# An antibody Fv against a sesame cytochrome

The target is a cytochrome from Sesamum, or possibly one domain of it: MGAESKVFTHSQVSAHNTSEDCWVIINAKVYNVTNYLNDHPGGDEVLLAAAGKDASEEFEDVGHGSAARLMLDEFYVGEIDPSIKLAMKIGDTTLGPIKERKVEVDK

The starting Fv, numbered sequentially along each chain: VH: QVQLQQSGAELARPGASVKLSCKASGYTSTRYINSWVKQRTGQGLEWIGENDPYRGEIYHNEKFRGKATLTADKSSSTAYVQLSSLTSEDSAVYFCARTDRNLTSVYWGQGTLVTVSA VL: DVLMTQTPLSLPVSLGDQASISCRSSQSLYDILVGLLLEWYLQKPGQSPKLLIYKATNRASGVPDRFSGSGSGTDFTLKISRVEAEDLGVYYCFQSLTKTPTFGGGTKLEIK

This is the structural model for those sequences.
């Protein structure tokens, strides 16, 4: 239903990489910008280059303030699992075991 | 009807601090931006800072870093700005504003006059 | 910071005239993901500012259709097709794209 955030793997997001189905990842959140591309044809080459990918650095380099971030949330469709994203991005051959930190939460 | 009610006028001495409040009523969304704006007599509008309480984000105009501290209470729909180490340069009207989630409306408080005099 | 330059500083008009106010930003306000975050405000004497135009071209609720916004990138214009007495005051452009939103210096619309 509409109240629960959906969680995606990086692979699930990367499949959305065409002008007719375009998703981007910004700060571990997933956005469907397909309808936005249809309304702004002068910018679609740049956005398509980020399609299905993590564009967090590019987004932050602009210096977006609160209004831009609030507007971006209109396109929100879900989250990236931070544990899966970190493991997939880092690669296995150059790191030692990844320790899962257990935290007891009272509330 | 959305209304922003600001706290009353402040008369302060140099070096003091004041905390201004801005309470919203009639606003139904949980998403918005609270902003604060300074206007000295006969002068233009100067953006102080903004707070998105849902995201927990605050941005300040560098000119006001250390001068203005923005906070908010989501449960009472109230925004605050604390002005510290007051000088005569801080004498102004201070407005609060709230930008709706769709960026289609901005609601303004009536302004709070702060007068700093020895 | 993004500098917002308004011209003219003062705009004397007769009632019924068309008025045109210019705002120029020191960098493009167009963003591929969020569009143009440029607003116009009117502040009447003794009052709080009132939003007239959002996202460069859209009239806010309750704003008469004699107000129109246009422009792109760095150059923006507010037009009033037939000035009425209630339109007098100071007009400000405002960019909200960046972490440091900024106002223009203002344009005072006044009767000749």
């Amino acid at each position: 239903m509409g109240a629960e955030s959906k969680v995606f793997t990086h692979s699930q997001v990367s499949a959305h990489n065409t002008s007719e189905d375009c998703w981007v990842i910004i700060n571990a959140k997933v956005y469907n910008v397909t309808n936005y591309l249809n309304d702004h044809p002068g910018g679609d080459e740049v956005l398509l280059a980020a399609a299905g990918k993590d564009a967090s650095e590019e987004f932050e380099d602009v210096g977006h303030g609160s209004a831009a971030r609030l507007m971006l949330d209109e396109f929100y469709v879900g989250e990236i699992d931070p544990s899966i994203k970190l493991a997939m991005k880092i690669g296995d051959t150059t790191l030692g075991p990844i320790k899962e930190r257990k935290v007891e939460v009272d509330k | 009807q959305v209304q922003l009610q600001q706290s009353g006028a402040e008369l302060a001495r140099p070096g003091a601090s004041v905390k201004l409040s801005c309470k919203a009523s009639g606003y139904t969304s949980t998403r918005y931006i609270n902003s604060w704006v300074k206007q000295r007599t006969g002068q233009g509008l100067e953006w102080i800072g903004e707070n998105d309480p849902y995201r927990g984000e605050i941005y300040h105009n560098e000119k006001f870093r250390g001068k203005a501290t923005l906070t908010a209470d989501k449960s009472s729909s109230t925004a605050y700005v604390q002005l510290s180490s007051l000088t005569s340069e801080d004498s102004a009207v201070y407005f609060c504003a709230r930008t709706d989630r769709n960026l289609t409306s901005v609601y303004w408080g009536q302004g709070t006059l702060v007068t700093v005099s020895a | 910071d993004v500098l917002m330059t308004q011209t003219p500083l003062s705009l004397p008009v007769s009632l019924g005239d068309q008025a045109s106010i210019s705002c120029r930003s020191s960098q493009s306000l167009y963003d591929i993901l969020v569009g143009l975050l440029l607003e116009w405000y009117l502040q009447k004497p003794g009052q709080s500012p009132k939003l007239l135009i959002y996202k460069a071209t859209n009239r806010a609720s309750g704003v008469p259709d004699r107000f129109s916004g246009s422009g792109s990138g760095t150059d923006f214009t507010l037009k009033i097709s037939r000035v009425e007495a209630e339109d007098l005051g100071v007009y400000y452009c405002f960019q909200s794209l960046t972490k440091t939103p900024t106002f223009g210096g203002g344009t005072k619309l006044e009767i000749k």

All structures and binding outcomes described here were computed, not measured.

## The light-chain loops and target His64

The first step made the light-chain edit Val34Ile in CDR-L1, where valine rested against Ala68 and Met71 of a target helix. Predicted binding was essentially unchanged, and the starting design remained the template, the base for further edits. Isoleucine touched the same residues, so its extra carbon apparently added little.

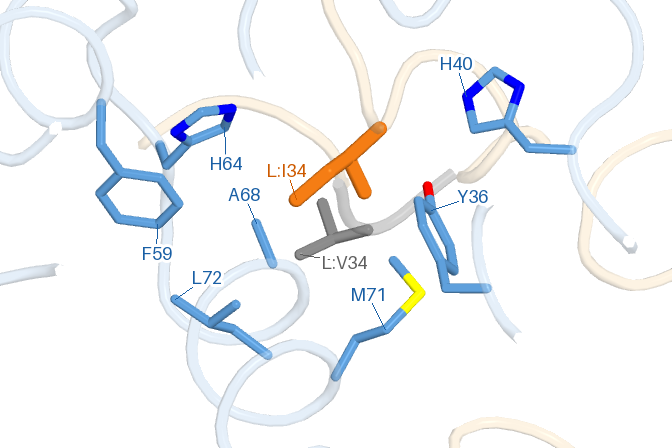
Light-chain Val34Ile near target Ala68 and Met71, with the old side chain gray, the new one orange and target residues blue. Only one of the repeated predictions is pictured each time, with dashes for its possible hydrogen bonds; only those that persist from model to model count as bonds in the text.

The next step combined light-chain Asp31Leu and Ser96Asn. The aspartate had packed against target His64 and hydrogen-bonded to it, while the serine, in CDR-L3, only grazed target Ala67 and Ala68. Predicted binding improved, and both edits entered the template. Leucine gave up the hydrogen bond but lay against target Val62 as well as His64, and asparagine settled on Ala67. Added packing may have outweighed the lost bond, though neither edit was tested alone.

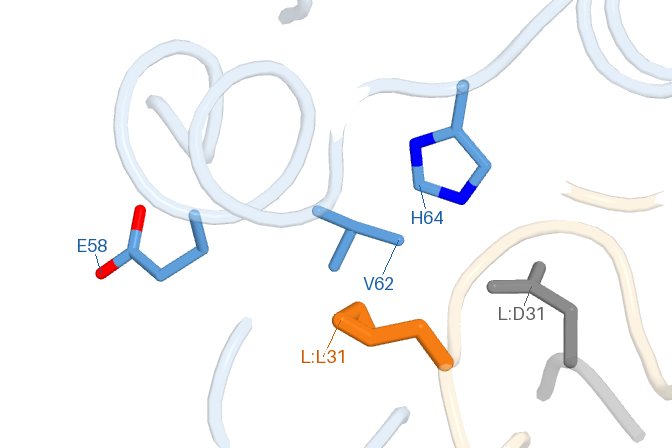
Light-chain Asp31Leu beside target Glu58, Val62 and His64.

## The helical face and its borders

Heavy-chain Leu103Tyr was paired with light-chain Leu97Phe. The former leucine, in CDR-H3, covered target Ala67, Leu70 and Met71, and the latter made a backbone-to-backbone hydrogen bond with target Gly65. This variant ranked far lower than the template and was dropped. Phenylalanine kept the bond and reached target Val62, but tyrosine lost Leu70, and light-chain Leu33 came away from target Leu47. One or both rings may have been too bulky for a close fit.

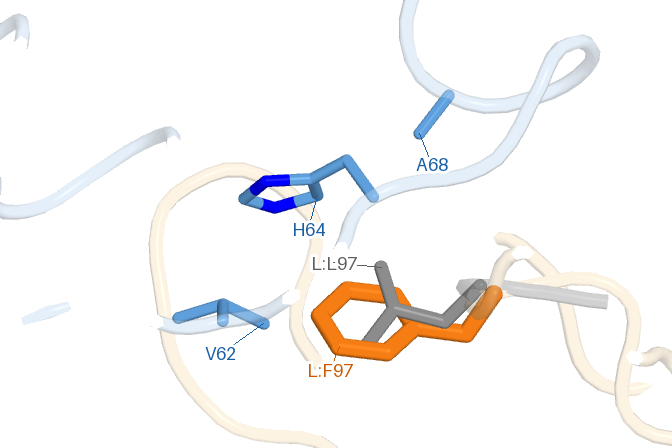
Light-chain Leu97Phe with target Val62, His64 and Ala68.

Heavy-chain Glu57Phe and light-chain Ile32Val followed. The glutamate, in CDR-H2, brushed target Ser66 and Arg69, and the isoleucine packed against target Val46. Predicted binding was reduced, and neither edit was kept. Phenylalanine lay against Arg69, while the shorter valine left Val46 and only skimmed target His64. Lost hydrophobic reach could account for the result, as could removing a negative charge near Arg69.

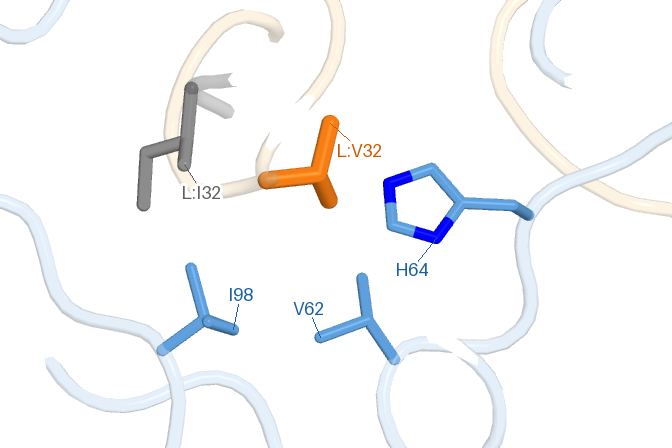
Light-chain Ile32Val near target Val62 and His64, with the old binder laid onto the new pose.

Next came heavy-chain Arg31Met and Arg101Leu. Arg31, in CDR-H1, packed on target Leu70 and formed a salt bridge with Asp73, whereas Arg101, in CDR-H3, lay at the fringe of target Leu70, Asp73 and Glu74. The pair ranked lower and was set aside. Leucine packed on Leu70, but methionine found no stable partner. Heavy-chain Arg55 also lost its bridge to Asp73, and heavy-chain Glu50 loosened its hold on target Ser66. This acidic end of the helix seemed to prefer positive neighbours.

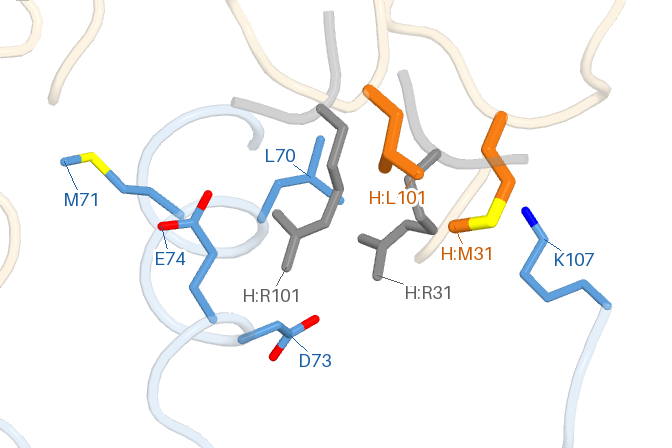
Heavy-chain Arg31Met and Arg101Leu near target Leu70, Asp73 and Glu74.

Heavy-chain Arg55Lys and Leu103Ala replaced the CDR-H2 arginine that bridged to target Asp73 and the leucine covering target Ala67, Leu70 and Met71. Predicted binding was sharply reduced, so the template stood. Lysine kept the charge but hardly reached target Arg69 or Asp73, and alanine made no lasting contact. Both side chains probably fell short of their partners, and the loss could not be divided between them.

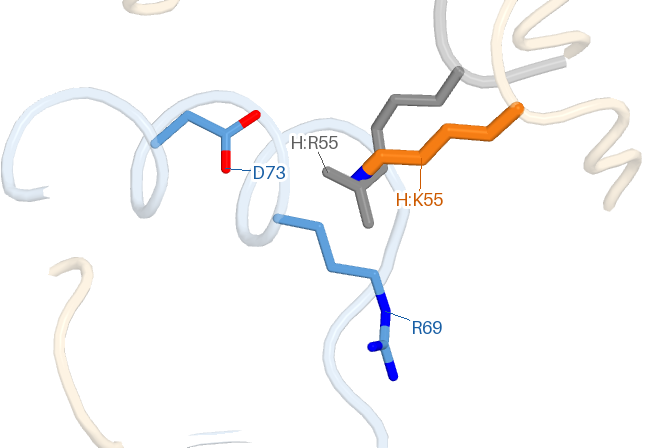
Heavy-chain Arg55Lys with target Arg69 and Asp73.

## The patch around target Val46 and Phe59

Light-chain Ile32Phe changed only the CDR-L1 residue that leaned on target Val46. Predicted binding improved, and the phenylalanine was carried forward. It spread across target Val46, Ala50, Ala55, Glu58, Phe59, Val62 and His64, and a backbone hydrogen bond formed with His40. Nearby, light-chain Tyr30 gained packing on target Pro41 and Gly42, although light-chain Lys55 and Lys99 lost contact with target Met71 and Gly65, respectively. The ring probably filled a largely nonpolar hollow that isoleucine had only edged into.

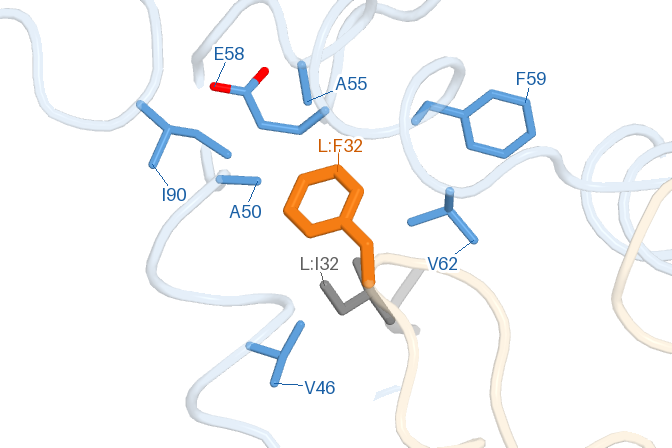
Light-chain Ile32Phe among target Val46, Ala50, Ala55, Glu58, Phe59 and Val62.

## The margins of the interface

Heavy-chain Arg101Leu was then tried alone, on a template in which the arginine only glanced off target Leu70 and Glu74. The variant ranked far lower and was discarded. No reliable pose emerged. Such light contacts did not explain the loss, but the arginine may have supported the shape of CDR-H3 or complemented the acidic surface nearby.

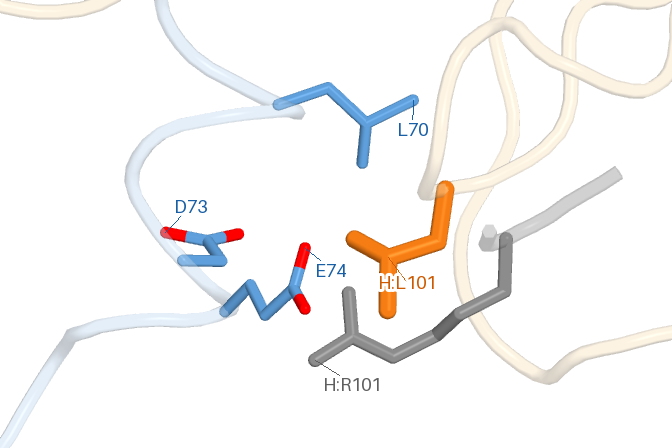
Heavy-chain Arg101Leu with target Leu70, Asp73 and Glu74.

Heavy-chain Gly56Asn, at a CDR-H2 position with no regular target contact, accompanied light-chain Leu33Phe, whose leucine packed on target Leu47 and Phe59. Predicted binding was about unchanged, and the template was retained. Asparagine stayed clear of the target. The new ring lay against target Val33, Tyr36, Leu47, Leu72 and Phe75, with backbone hydrogen bonds to Tyr36 and Asp44. However, light-chain Tyr30 left target Pro41 and Gly42, and light-chain Phe32 lost its bond to His40, so gains and losses may have cancelled.

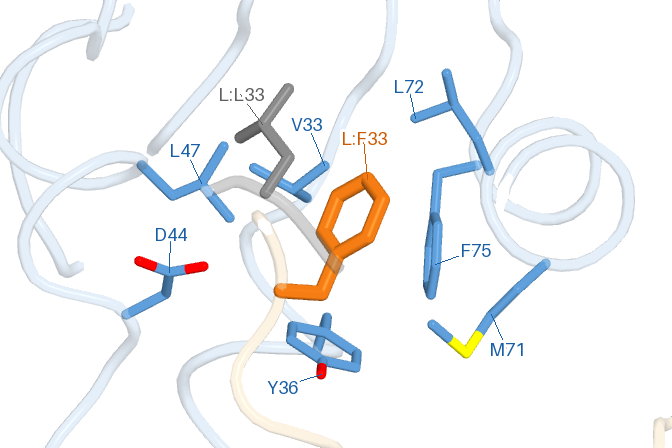
Light-chain Leu33Phe among target Val33, Tyr36, Leu47, Leu72 and Phe75.

Heavy-chain Thr99Phe altered a CDR-H3 residue that had no consistent contact with the target. Predicted binding was greatly reduced, and threonine stayed. The complex could not be modelled with confidence. Target contacts offered no explanation, though a large ring at the base of the loop might have disturbed the antibody's own packing.

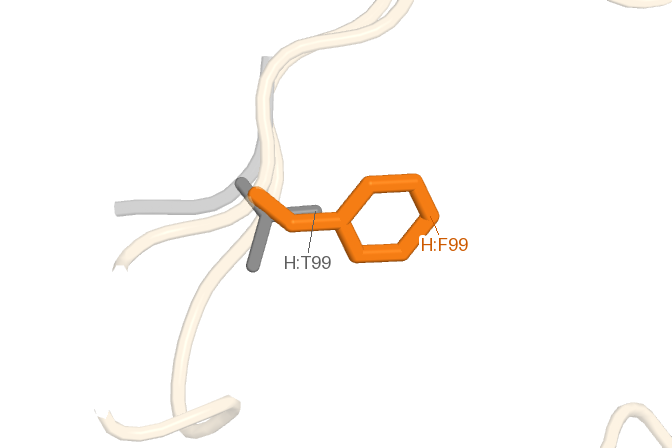
Heavy-chain Thr99Phe laid onto the earlier design's pose, with no target residue close enough to draw.

Another step joined heavy-chain Arg55Leu with light-chain Gly35Asp. In this template the arginine packed against target Arg69 despite their like charges, and the CDR-L1 glycine made a backbone hydrogen bond to target Tyr36. The combination ranked lower and went no further. Leucine made only slight contact with target Lys29 and Arg69, and aspartate preserved the Tyr36 bond. Heavy-chain Arg101 gained a bridge to target Asp73, but light-chain Phe32 lost its His40 bond and light-chain Val34 left target His64. Shorter reach at heavy-chain 55 or a less flexible CDR-L1 could have been responsible.

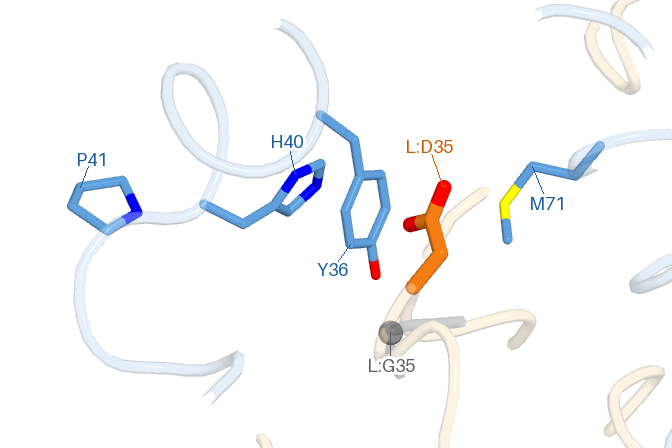
Light-chain Gly35Asp near target Tyr36, His40 and Pro41.

## The target loop from Gly63 to Ser66 and its neighbours

Light-chain Leu33Lys and Thr98Gly were made together. The leucine sat on target Leu47 and Phe59, and the CDR-L3 threonine lightly touched target Gly63, His64 and Gly65. Predicted binding was severely reduced, and both edits were abandoned. No dependable pose was found. Burying a charge among nonpolar residues would be costly, and glycine might also have slackened CDR-L3.

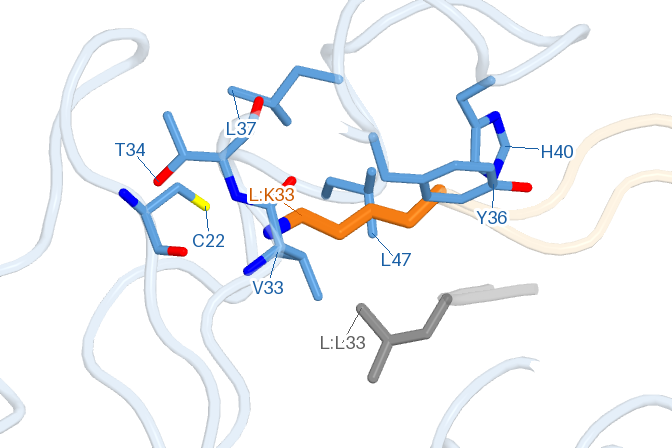
Light-chain Leu33Lys laid onto the earlier design's pose, near target Val33, Tyr36, His40 and Leu47.

Light-chain Lys99Val removed a CDR-L3 positive charge close to target Arg69, at a residue whose backbone bonded to that of target Gly63. It ranked far below the template and was not adopted. Valine kept the bond and packed on Gly63, but heavy-chain Tyr59 lost its packing on target Gly65 and Ser66. Lysine may have helped position that tyrosine, a role that would have mattered more than any repulsion.

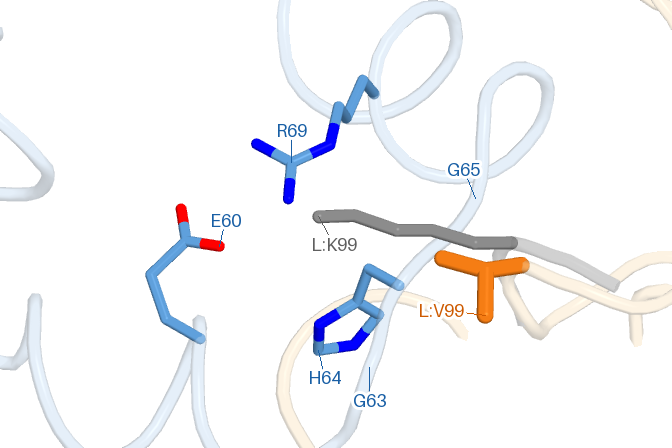
Light-chain Lys99Val near target Glu60, Gly63, Gly65 and Arg69.

Heavy-chain Glu50Thr shortened a CDR-H2 residue that packed on target Ser66 and hydrogen-bonded to both its side chain and its backbone. Predicted binding was heavily reduced, and glutamate was kept. Threonine held no steady contact and the pose shifted, pulling heavy-chain Ile33 off target Ser66 and Leu70 and breaking the bridge from heavy-chain Arg31 to Asp73. New contacts from light-chain Phe32 to target Tyr36 and Leu47 did not compensate. The carboxylate probably anchored the heavy chain at the start of the helix.

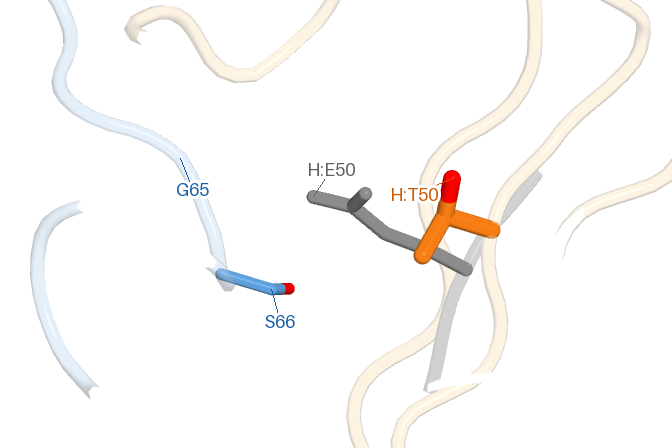
Heavy-chain Glu50Thr beside target Gly65 and Ser66.

## CDR-L1 between target Pro41 and Phe59

Light-chain Leu33Phe returned, this time with light-chain Tyr30Asp. The leucine contacted target Leu47 and Phe59, while the tyrosine packed on target Pro41 and Gly42 and hydrogen-bonded to the Pro41 backbone. The variant ranked higher and became the template. Aspartate kept only Gly42. Phe33 now covered target Val46, Leu47, Ala50, Ala55, Glu58, Phe59 and His64, with a backbone hydrogen bond to His64, taking over much of the patch from light-chain Phe32. Since Leu33Phe had brought no net gain alongside Gly56Asn, the smaller residue at position 30 may have let the loop seat the ring differently.

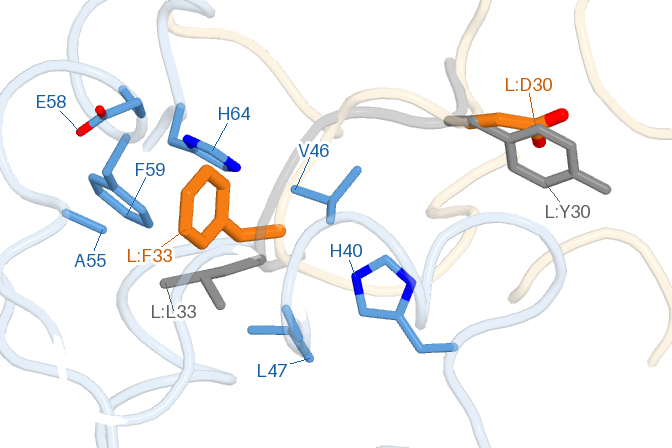
Light-chain Tyr30Asp and Leu33Phe with target Val46, Leu47, Phe59 and His64.

Heavy-chain Arg31Ser was combined with light-chain Phe33Leu. The arginine had packed on target Leu70 and paired with Asp73, and the ring had spanned the patch around target Leu47 and Phe59. Predicted binding was markedly reduced, leaving the template as it was. Serine had no stable contact. Leucine made backbone hydrogen bonds to target His40 and His64 and still touched Val46, Glu58, Phe59 and His64, but missed Leu47, Ala50 and Ala55. The lost salt bridge and the thinner packing may both have contributed.

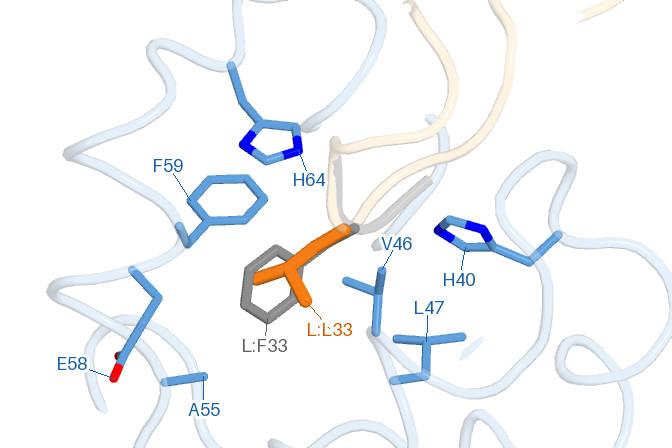
Light-chain Phe33Leu with target His40, Val46, Leu47, Phe59 and His64.

## What the target asks of a binder

The best design carried light-chain Tyr30Asp, Asp31Leu, Ile32Phe, Leu33Phe and Ser96Asn, with the heavy chain unaltered. It ranked far higher than the start, and its interface was predicted with confidence.

Its sequence: VH: QVQLQQSGAELARPGASVKLSCKASGYTSTRYINSWVKQRTGQGLEWIGENDPYRGEIYHNEKFRGKATLTADKSSSTAYVQLSSLTSEDSAVYFCARTDRNLTSVYWGQGTLVTVSA VL: DVLMTQTPLSLPVSLGDQASISCRSSQSLDLFFVGLLLEWYLQKPGQSPKLLIYKATNRASGVPDRFSGSGSGTDFTLKISRVEAEDLGVYYCFQNLTKTPTFGGGTKLEIK

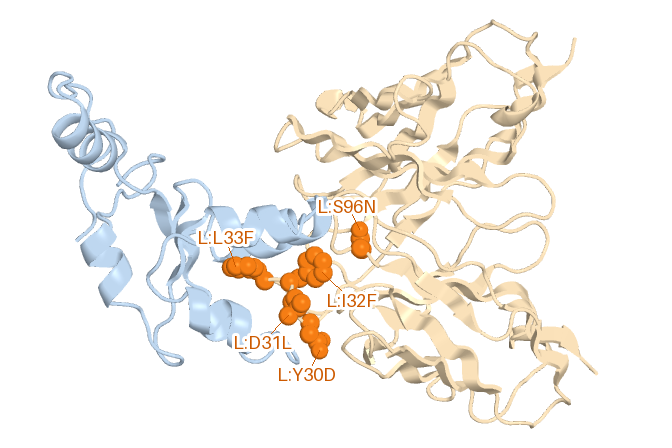
The final complex, with the target pale blue, the binder pale orange and side chains that differ from the start as orange spheres.

The predictions favored large nonpolar side chains in CDR-L1, facing target Val46, Leu47, Phe59, Val62 and His64. Phenylalanine at light-chain 32 was the one gain isolated by a single edit, while phenylalanine at 33 was favored in company with Asp30. Backbone hydrogen bonds from light-chain Gly35, Leu97 and Lys99 to target Tyr36, Gly65 and Gly63 framed this packing.

Along the target helix, the predictions favored the original heavy-chain chemistry: the Glu50 carboxylate on Ser66, Tyr59 against Gly65 and Ser66, the long, positive Arg31 and Arg55 toward Asp73, and the medium-sized aliphatic Ile33 and Leu103 over Ala67, Leu70 and Met71. Support for the arginines and Leu103 came from paired edits and was less direct.

The clearest things to avoid were shortening heavy-chain Glu50, putting a ring at heavy-chain 99, and exchanging heavy-chain Arg101 or light-chain Lys99 for an aliphatic residue. Valine at light-chain 32 and lysine at 33 also appeared only in lower-ranked pairs. Neither sparse contacts nor a nearby like charge marked a residue as safe to replace.